Side-chain replacements in a minibinder designed against enoyl-CoA hydratase

The target is an enoyl-CoA hydratase from leotiomyceta.

Target sequence: MANPVFTKPPPPTQHCLLSFPTPEILLVTLNRPKSLNCVNSQGHAELHAVWEWMDAEPLLRVGIITGKGRAFCAGADLKEWNDKNAAHSSGRPAPPSSGFAGLSRRAGKKPVICAANGLAYGGGCEIIINADIVIASKRAAKFALPEVKRGVVALAGGLTRLVRTVGKQRAMEMALTGRVVQVEEAERWGLVNEVVEDGKETDDMDVGERMVVKRAVEVAEEIVANSPDAVIVSREGVKLGWEGVGAEDGSRLLMEGWANRLNQGENLKEGVKAFVEKRRPRWVASKL

Starting binder sequence: MSKWEKIKLEKNIPTTTKSGQVQVYLTEDDIVIVMLRAKGMMTKVASVKFSDLALYSLDKDGALKVEKNGKIAYVKEDEAENTVWVRLD

Here is the predicted structure of the unmutated complex.
Amino acid sequence: MANPVFTKPPPPTQHCLLSFPTPEILLVTLNRPKSLNCVNSQGHAELHAVWEWMDAEPLLRVGIITGKGRAFCAGADLKEWNDKNAAHSSGRPAPPSSGFAGLSRRAGKKPVICAANGLAYGGGCEIIINADIVIASKRAAKFALPEVKRGVVALAGGLTRLVRTVGKQRAMEMALTGRVVQVEEAERWGLVNEVVEDGKETDDMDVGERMVVKRAVEVAEEIVANSPDAVIVSREGVKLGWEGVGAEDGSRLLMEGWANRLNQGENLKEGVKAFVEKRRPRWVASKL
Amino acid sequence: MSKWEKIKLEKNIPTTTKSGQVQVYLTEDDIVIVMLRAKGMMTKVASVKFSDLALYSLDKDGALKVEKNGKIAYVKEDEAENTVWVRLD
Repeated sequence: MANPVFTKPPPPTQHCLLSFPTPEILLVTLNRPKSLNCVNSQGHAELHAVWEWMDAEPLLRVGIITGKGRAFCAGADLKEWNDKNAAHSSGRPAPPSSGFAGLSRRAGKKPVICAANGLAYGGGCEIIINADIVIASKRAAKFALPEVKRGVVALAGGLTRLVRTVGKQRAMEMALTGRVVQVEEAERWGLVNEVVEDGKETDDMDVGERMVVKRAVEVAEEIVANSPDAVIVSREGVKLGWEGVGAEDGSRLLMEGWANRLNQGENLKEGVKAFVEKRRPRWVASKL
Repeated sequence: MSKWEKIKLEKNIPTTTKSGQVQVYLTEDDIVIVMLRAKGMMTKVASVKFSDLALYSLDKDGALKVEKNGKIAYVKEDEAENTVWVRLD
């Protein structure tokens, strides 16, 4: 297996682990398992920097996020929030403009896959709602927006986008009751792309050995096999529709903002030439 | 018994041990980042100031110890500028 080569070293992190299943794939593991991988102010900042670093690194193509231990992510660090209230500070610190864990409002260009190994609640569910692709554990994955039970609100981008994925009535039920949605429901609703069979696994098993991570890596490898430029532009087109831009306006924005750069790029020329020559294309790092 | 390998670091350029199992970076801010390959996956296992490597001499092994999935490596400062020793056990 080739070693990763980066133009800048991976950023410092204390609350997550950075691993590379291949040189092109970043695996981010939330690493506060005793707190069910809740994310505090430092965690938001670290993760924002990680995703920015991934977008800037020429050879990195796809990110995967998962959790260590029994949970994917239980959401915001409520102990941190309560401590700041007691100190009479301005209350809950605002996450970066990229939202919860640097993902729920991320403006980045490279795809991120969630490998949902366990519960994903609150901000953890907002990560799921705003992910590009979700692979989930049959044994342990479950989803909720329980904020209403705590008198708070999921303000990091989940509410306004959940409806785009599951429809109004399901989104209202999740948001207003706070109930747990089981993994089979989530798949049926379209919140989860695929549920993996992992019934013999344990919560303390190595993250890289889990079926949910292995399957996410396989999906990432399929993406890596494709043109970096075409993946970025295709993802942007889907996001425009997802954010509610009208189809004709979105198509025009995609053409005007991205297609000319794509059409003048090396990868488009290589892709067409390789197809005509009946060989595998040889992609270069995206300049987009 | 594993042996120590001497590595001269250049800023932002990764240097990998002969085994391919340990990779070391030195950042612009003099942070040493250690990557360790275990079960086929390279993982960032440490991020410490280069100047703090000498403080790890207070450890039993006189080096920064890193571990992932049972694989263990050690990193310690050399007297030469931007130079470390790495041992994989």

All structures and effects described here come from computation, and none was measured by experiment.

The first step introduces Y25W/A38S into the starting binder, giving a variant predicted to associate with the target more readily. Y25, on the binder's second strand, rests against P9 and P10 of the target. W25 keeps these contacts and extends to target F6 and K8, as might be expected of a broader aromatic ring lying along a proline-rich loop. Position 38, on the third strand, has no persistent contact as alanine or serine. Elsewhere, binder T43 now packs against target S19, and binder K68 forms a salt bridge with target D206. The tryptophan is the likelier source of the gain, although neither replacement is tested alone. Both are kept, and this variant becomes the parent, the best design so far, on which the next step is built.

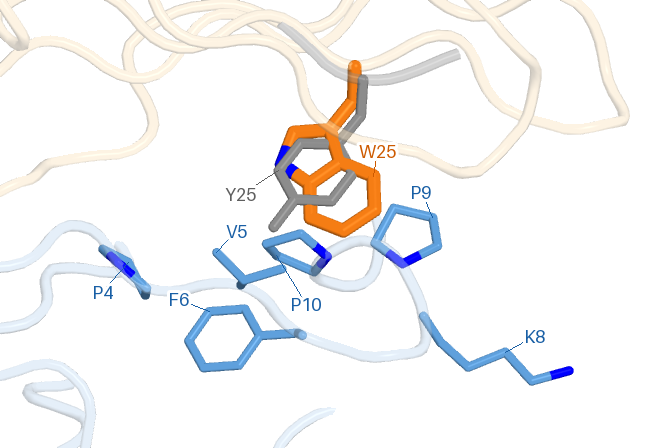
Y25W beside target F6, K8, P9 and P10, with the old side chain in gray, the new one in orange and target residues in blue. These views use one predicted model apiece and draw its polar contacts as dashes; some don't hold up in repeat predictions, and the text doesn't count them.

The next step, I7V/M42W, appears inconsequential for predicted binding. Binder position 7, on the first strand, makes no lasting contact in either form. M42, on the fourth strand, lies against target N3 and P4 and shares a backbone hydrogen bond with target F20. W42 preserves that bond and packs against P4 and F20 instead. Binder T16 gains contact with target N3, but the hydrogen bonds from binder G20 to N3 and from binder R37 to target A2 and N3 disappear. New packing may roughly offset the lost polar contacts. The parent is retained.

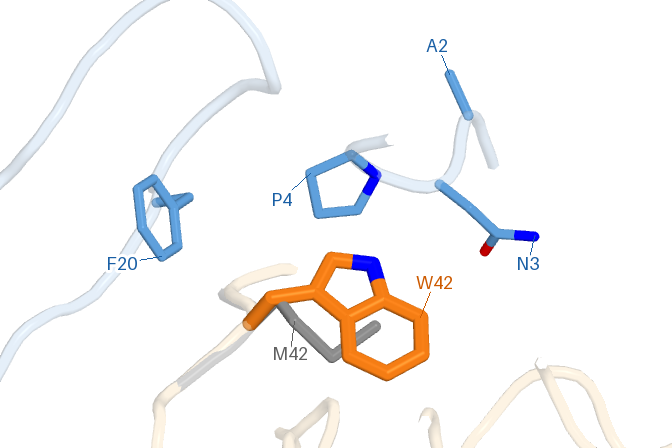
M42W with target A2, N3, P4 and F20.

With Q23L, modelled target engagement is greatly reduced relative to the parent, and no reliable binding arrangement emerges. Q23, on the binder's second strand, forms a hydrogen bond with the backbone of target P4. Because proline has no backbone NH, the glutamine amide presumably donates to its carbonyl. Leucine cannot do so and may leave that oxygen covered but unpaired. The replacement is dropped.

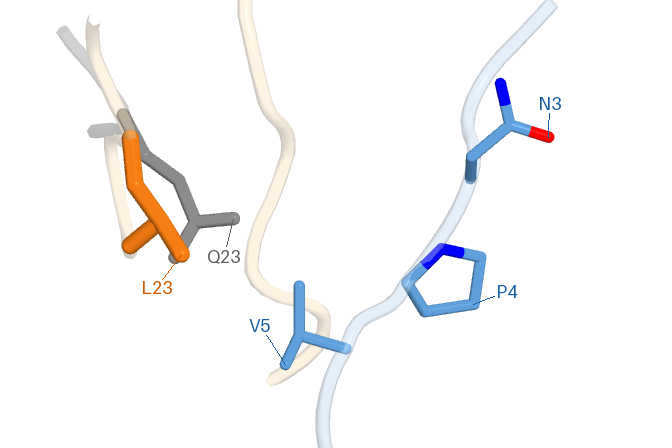
Q23L with target N3, P4 and V5.

The K39P/M41F variant is predicted to associate far less readily than the parent and cannot be placed on the target with confidence. In the parent, K39 sits in the loop between the third and fourth strands and only grazes target E209, while M41, on the fourth strand, lies against target S19, P21 and L27. Proline could distort the loop by restricting its backbone, and a rigid phenyl ring could fit less well than flexible methionine. This step alone cannot separate the two effects, and neither replacement is kept.

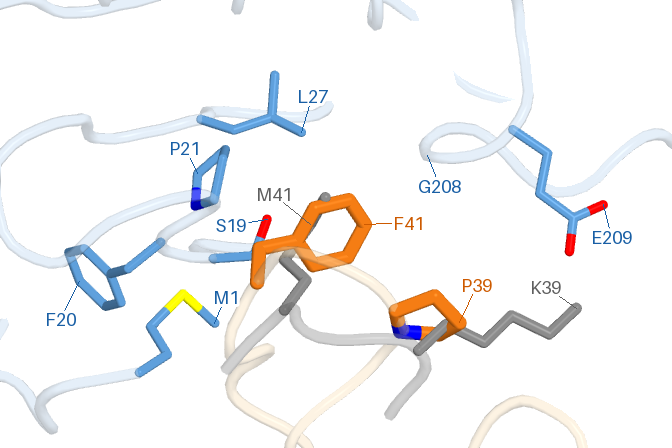
K39P/M41F with target S19, F20, P21, L27 and E209.

G40W appears detrimental to binding in the model. G40, in the same binder loop, has only fleeting contact with target M1 and P21. The tryptophan packs against target P21, G208 and V217, and binder M35 gains contact with target P10, so the contacts do not account for the decline. One possibility is that the loop favors a backbone conformation that glycine adopts easily and other residues only with strain. Glycine is retained.

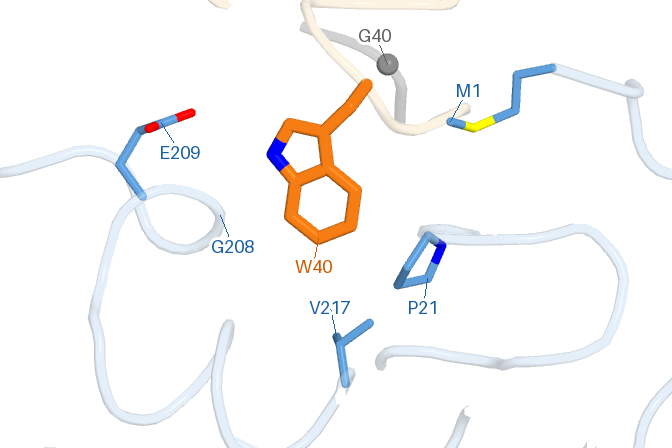
G40W with target M1, P21, G208, E209 and V217.

For M41Y, computed target engagement is comparable to that of the parent. Like methionine, the tyrosine rests on target P21 and L27, but it gives up S19 and reaches target G208. Binder T43 also loses its hydrogen bond to S19. This largely nonpolar site evidently has room for an aromatic ring, which suggests, without establishing, that the proline was the more damaging part of K39P/M41F. The parent is unchanged.

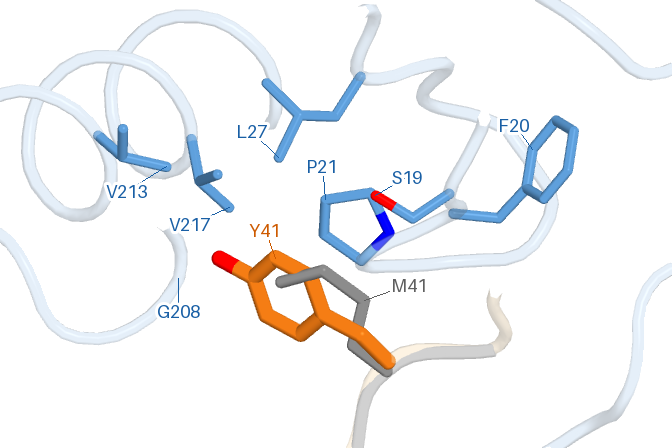
M41Y with target S19, P21, L27 and G208.

The N12F variant is expected to associate much less readily than the parent, and its position on the target is uncertain. N12 lies in a binder loop at the margin of the interface, only brushing target T7 and P9. Such slight contact does not explain so large an effect. A bulky hydrophobic ring may crowd the target loop, or the binder loop may depend on asparagine for its shape. N12 is retained.

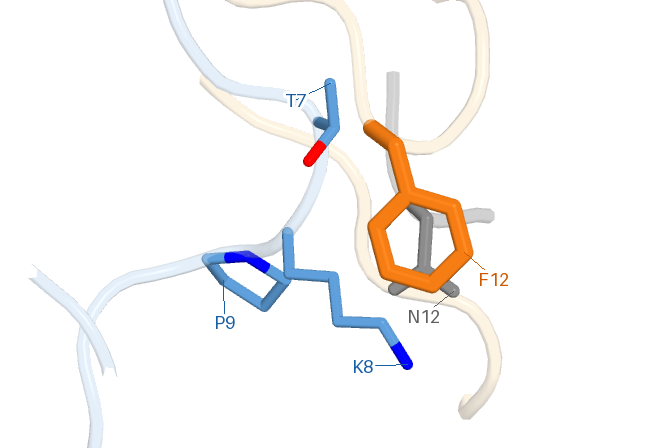
N12F with target T7, K8 and P9.

K39V appears strongly detrimental to predicted binding, with no dependable model of the complex. The original lysine makes only marginal contact with target E209, yet both variants that replace it fare very poorly. Valine and proline each remove a positive charge near the acidic target residues D206 and E209, and each restricts the backbone more than lysine does. Either loss of electrostatic attraction or a change in loop shape would fit both results. The lysine stays.

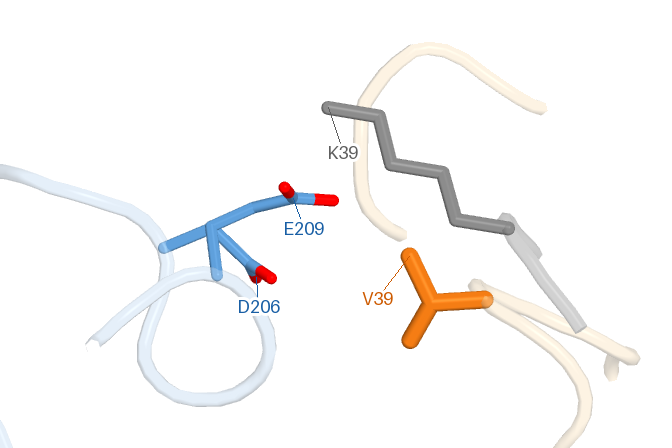
K39V, laid onto the earlier design's pose, with target D206 and E209.

The computed effect of Q23E on target engagement is a large reduction relative to the parent, again without a credible bound arrangement. Glutamate is nearly the same size and shape as glutamine, but its charged carboxylate cannot donate a hydrogen bond to the carbonyl of target P4. Taken with Q23L, this points to a need for a donor at binder position 23, which neither hydrophobicity nor polarity alone supplies. Q23 is retained.

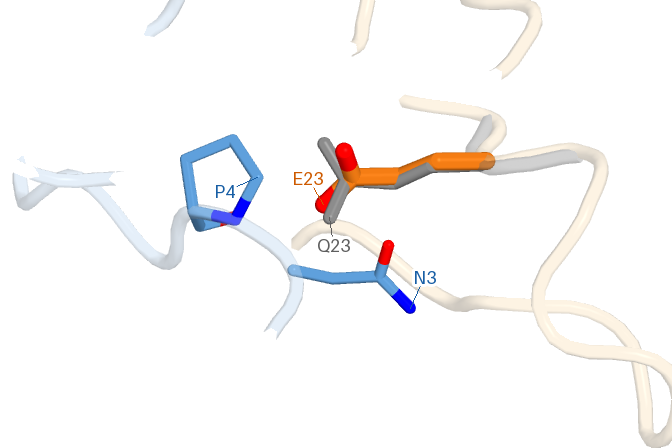
Q23E, laid onto the earlier design's pose, with target N3 and P4.

The T43I variant is predicted to associate far less readily than the parent, and the model does not settle on a binding mode. T43, on the binder's fourth strand, both packs against target S19 and hydrogen bonds to it. Isoleucine keeps the branched shape but removes the hydroxyl and adds bulk. Since M41Y loses the same hydrogen bond at little cost, the bond alone may not be the explanation, and a larger nonpolar group may also crowd S19 where the binder and target strands pair. The replacement is discarded.

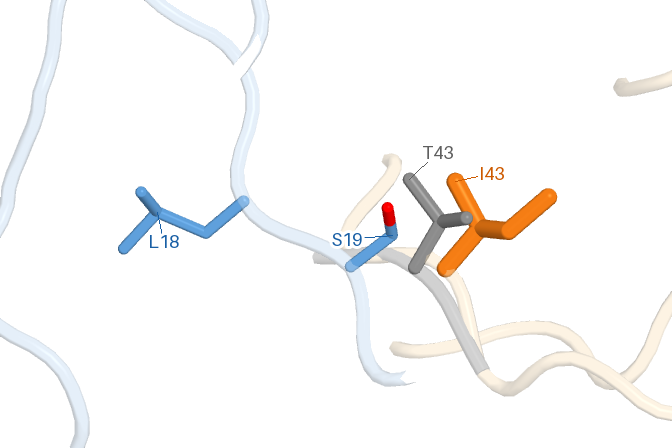
T43I with target L18 and S19.

R37Q appears detrimental to modelled binding. From the binder's third strand, R37 packs against target M1 and forms hydrogen bonds with the backbone of target A2 and with target N3. The shorter glutamine keeps only a glancing contact with N3, and new packing between binder K39 and target E209 does not make up the difference. The reach and hydrogen-bonding capacity of arginine seem well suited to holding the target's N-terminus. The arginine is kept.

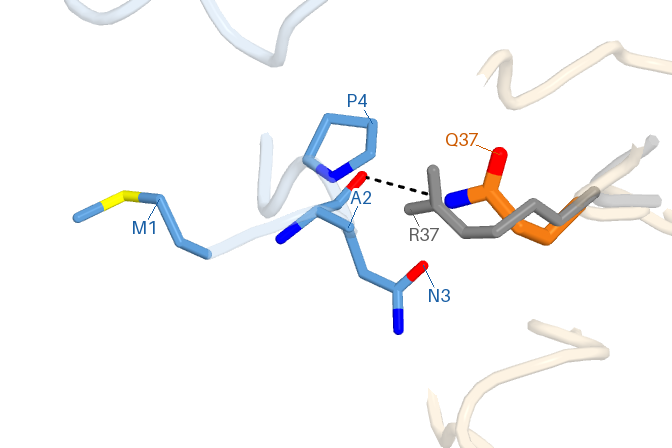
R37Q with target M1, A2, N3 and P4.

With I13E/A80S, predicted target engagement is about the same as that of the parent. Both positions lie in binder loops, and neither contacts the target consistently before or after replacement. The backbone hydrogen bond between binder G20 and target N3 is lost without evident cost. Neither replacement is carried forward.

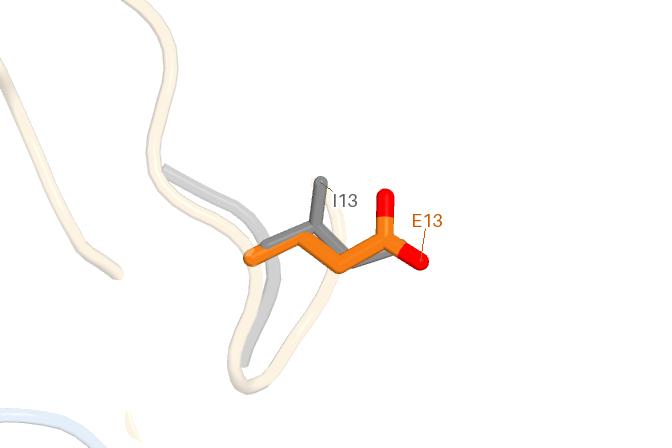
I13E, with no target residue close enough to be drawn.

The E77R variant is predicted to associate more readily than the parent. Position 77, on the binder's sixth strand, makes no sustained contact with the target as glutamate or arginine, so the contacts offer no explanation. The charge reversal might act through long-range electrostatics or through the binder's own fold, but both ideas are conjecture. This variant becomes the parent.

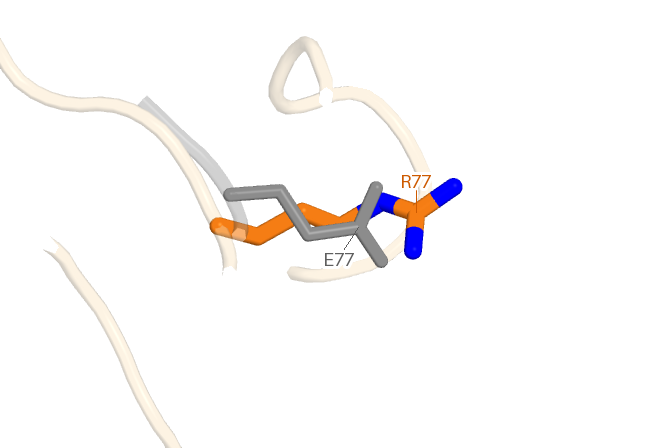
E77R, with no target residue near enough to be shown.

N82G appears to make no difference to computed binding. This binder loop position has no stable contact with the target in either form, so removing its side chain presumably takes nothing from the interface. The parent keeps N82.

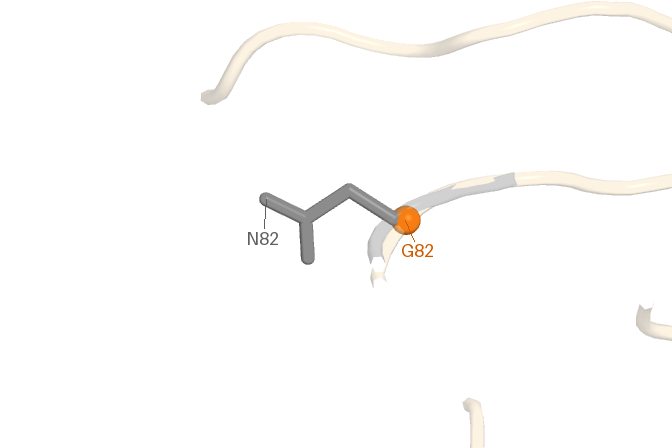
N82G, with no target residue within drawing distance.

For K44V, predicted target engagement is improved relative to the parent. K44, on the binder's fourth strand, forms hydrogen bonds with the backbone of target P11 and with target T13, while its own backbone pairs with that of target L18. Valine gives up the bonds to P11 and T13, preserves the backbone pairing, and packs against target P10 and L18. A compact hydrophobic residue that favors strand conformations probably suits this spot better than a long, flexible lysine whose polar contacts must compete with water. The replacement is kept.

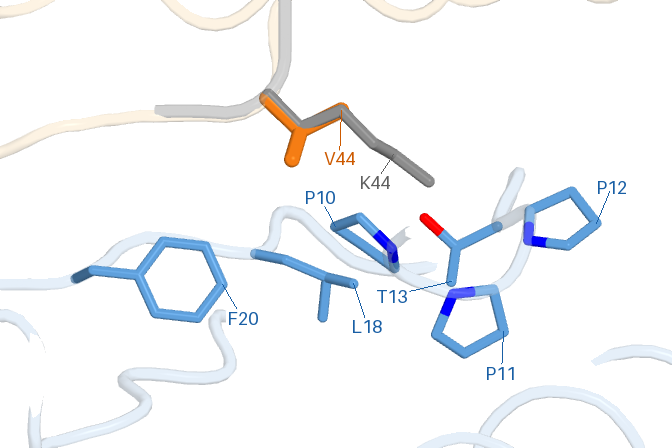
K44V with target P10, P11, T13 and L18.

The best design overall carries Y25W/A38S/K44V/E77R. It is predicted to bind much better than the starting design, and its interface is modelled with confidence.

Final binder sequence: MSKWEKIKLEKNIPTTTKSGQVQVWLTEDDIVIVMLRSKGMMTVVASVKFSDLALYSLDKDGALKVEKNGKIAYVKRDEAENTVWVRLD

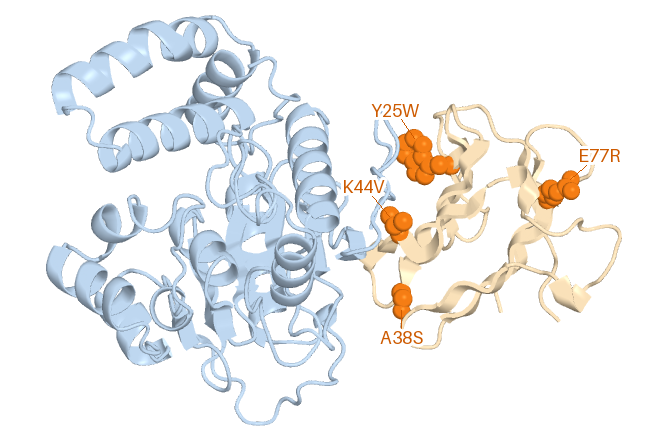
The whole final complex, with the target in pale blue, the binder in pale orange and side chains that differ from the start as orange spheres.

The predictions favor a binder that pairs a strand with target L18 to F20 while holding the target's N-terminal loop. Binder positions 42 and 44 provide the backbone pairing, with a small hydroxyl-bearing residue at 43 facing target S19 and a compact hydrophobic one at 44 against target P10 and L18. Position 41, over target P21 and L27, accepts methionine or tyrosine. Along the target loop, the models favor a hydrogen-bond donor such as glutamine at 23 for the P4 backbone, arginine at 37 for M1 to N3, and a broad aromatic ring at 25 for F6 to P10, although that tryptophan is tested only with A38S. Binder P14, T27 and M35 add packing on target V5, P9 and F20, respectively, and binder K68 and N69 engage target D206, but none of these is varied. Arginine is preferred to glutamate at 77 for reasons that remain unclear.

The predictions disfavor removing the donor at 23, shortening the side chain at 37 or placing a larger nonpolar residue at 43. They also argue against hydrophobic replacements at binder N12, K39 and G40, loop positions that make little contact with the target yet prove sensitive in the models.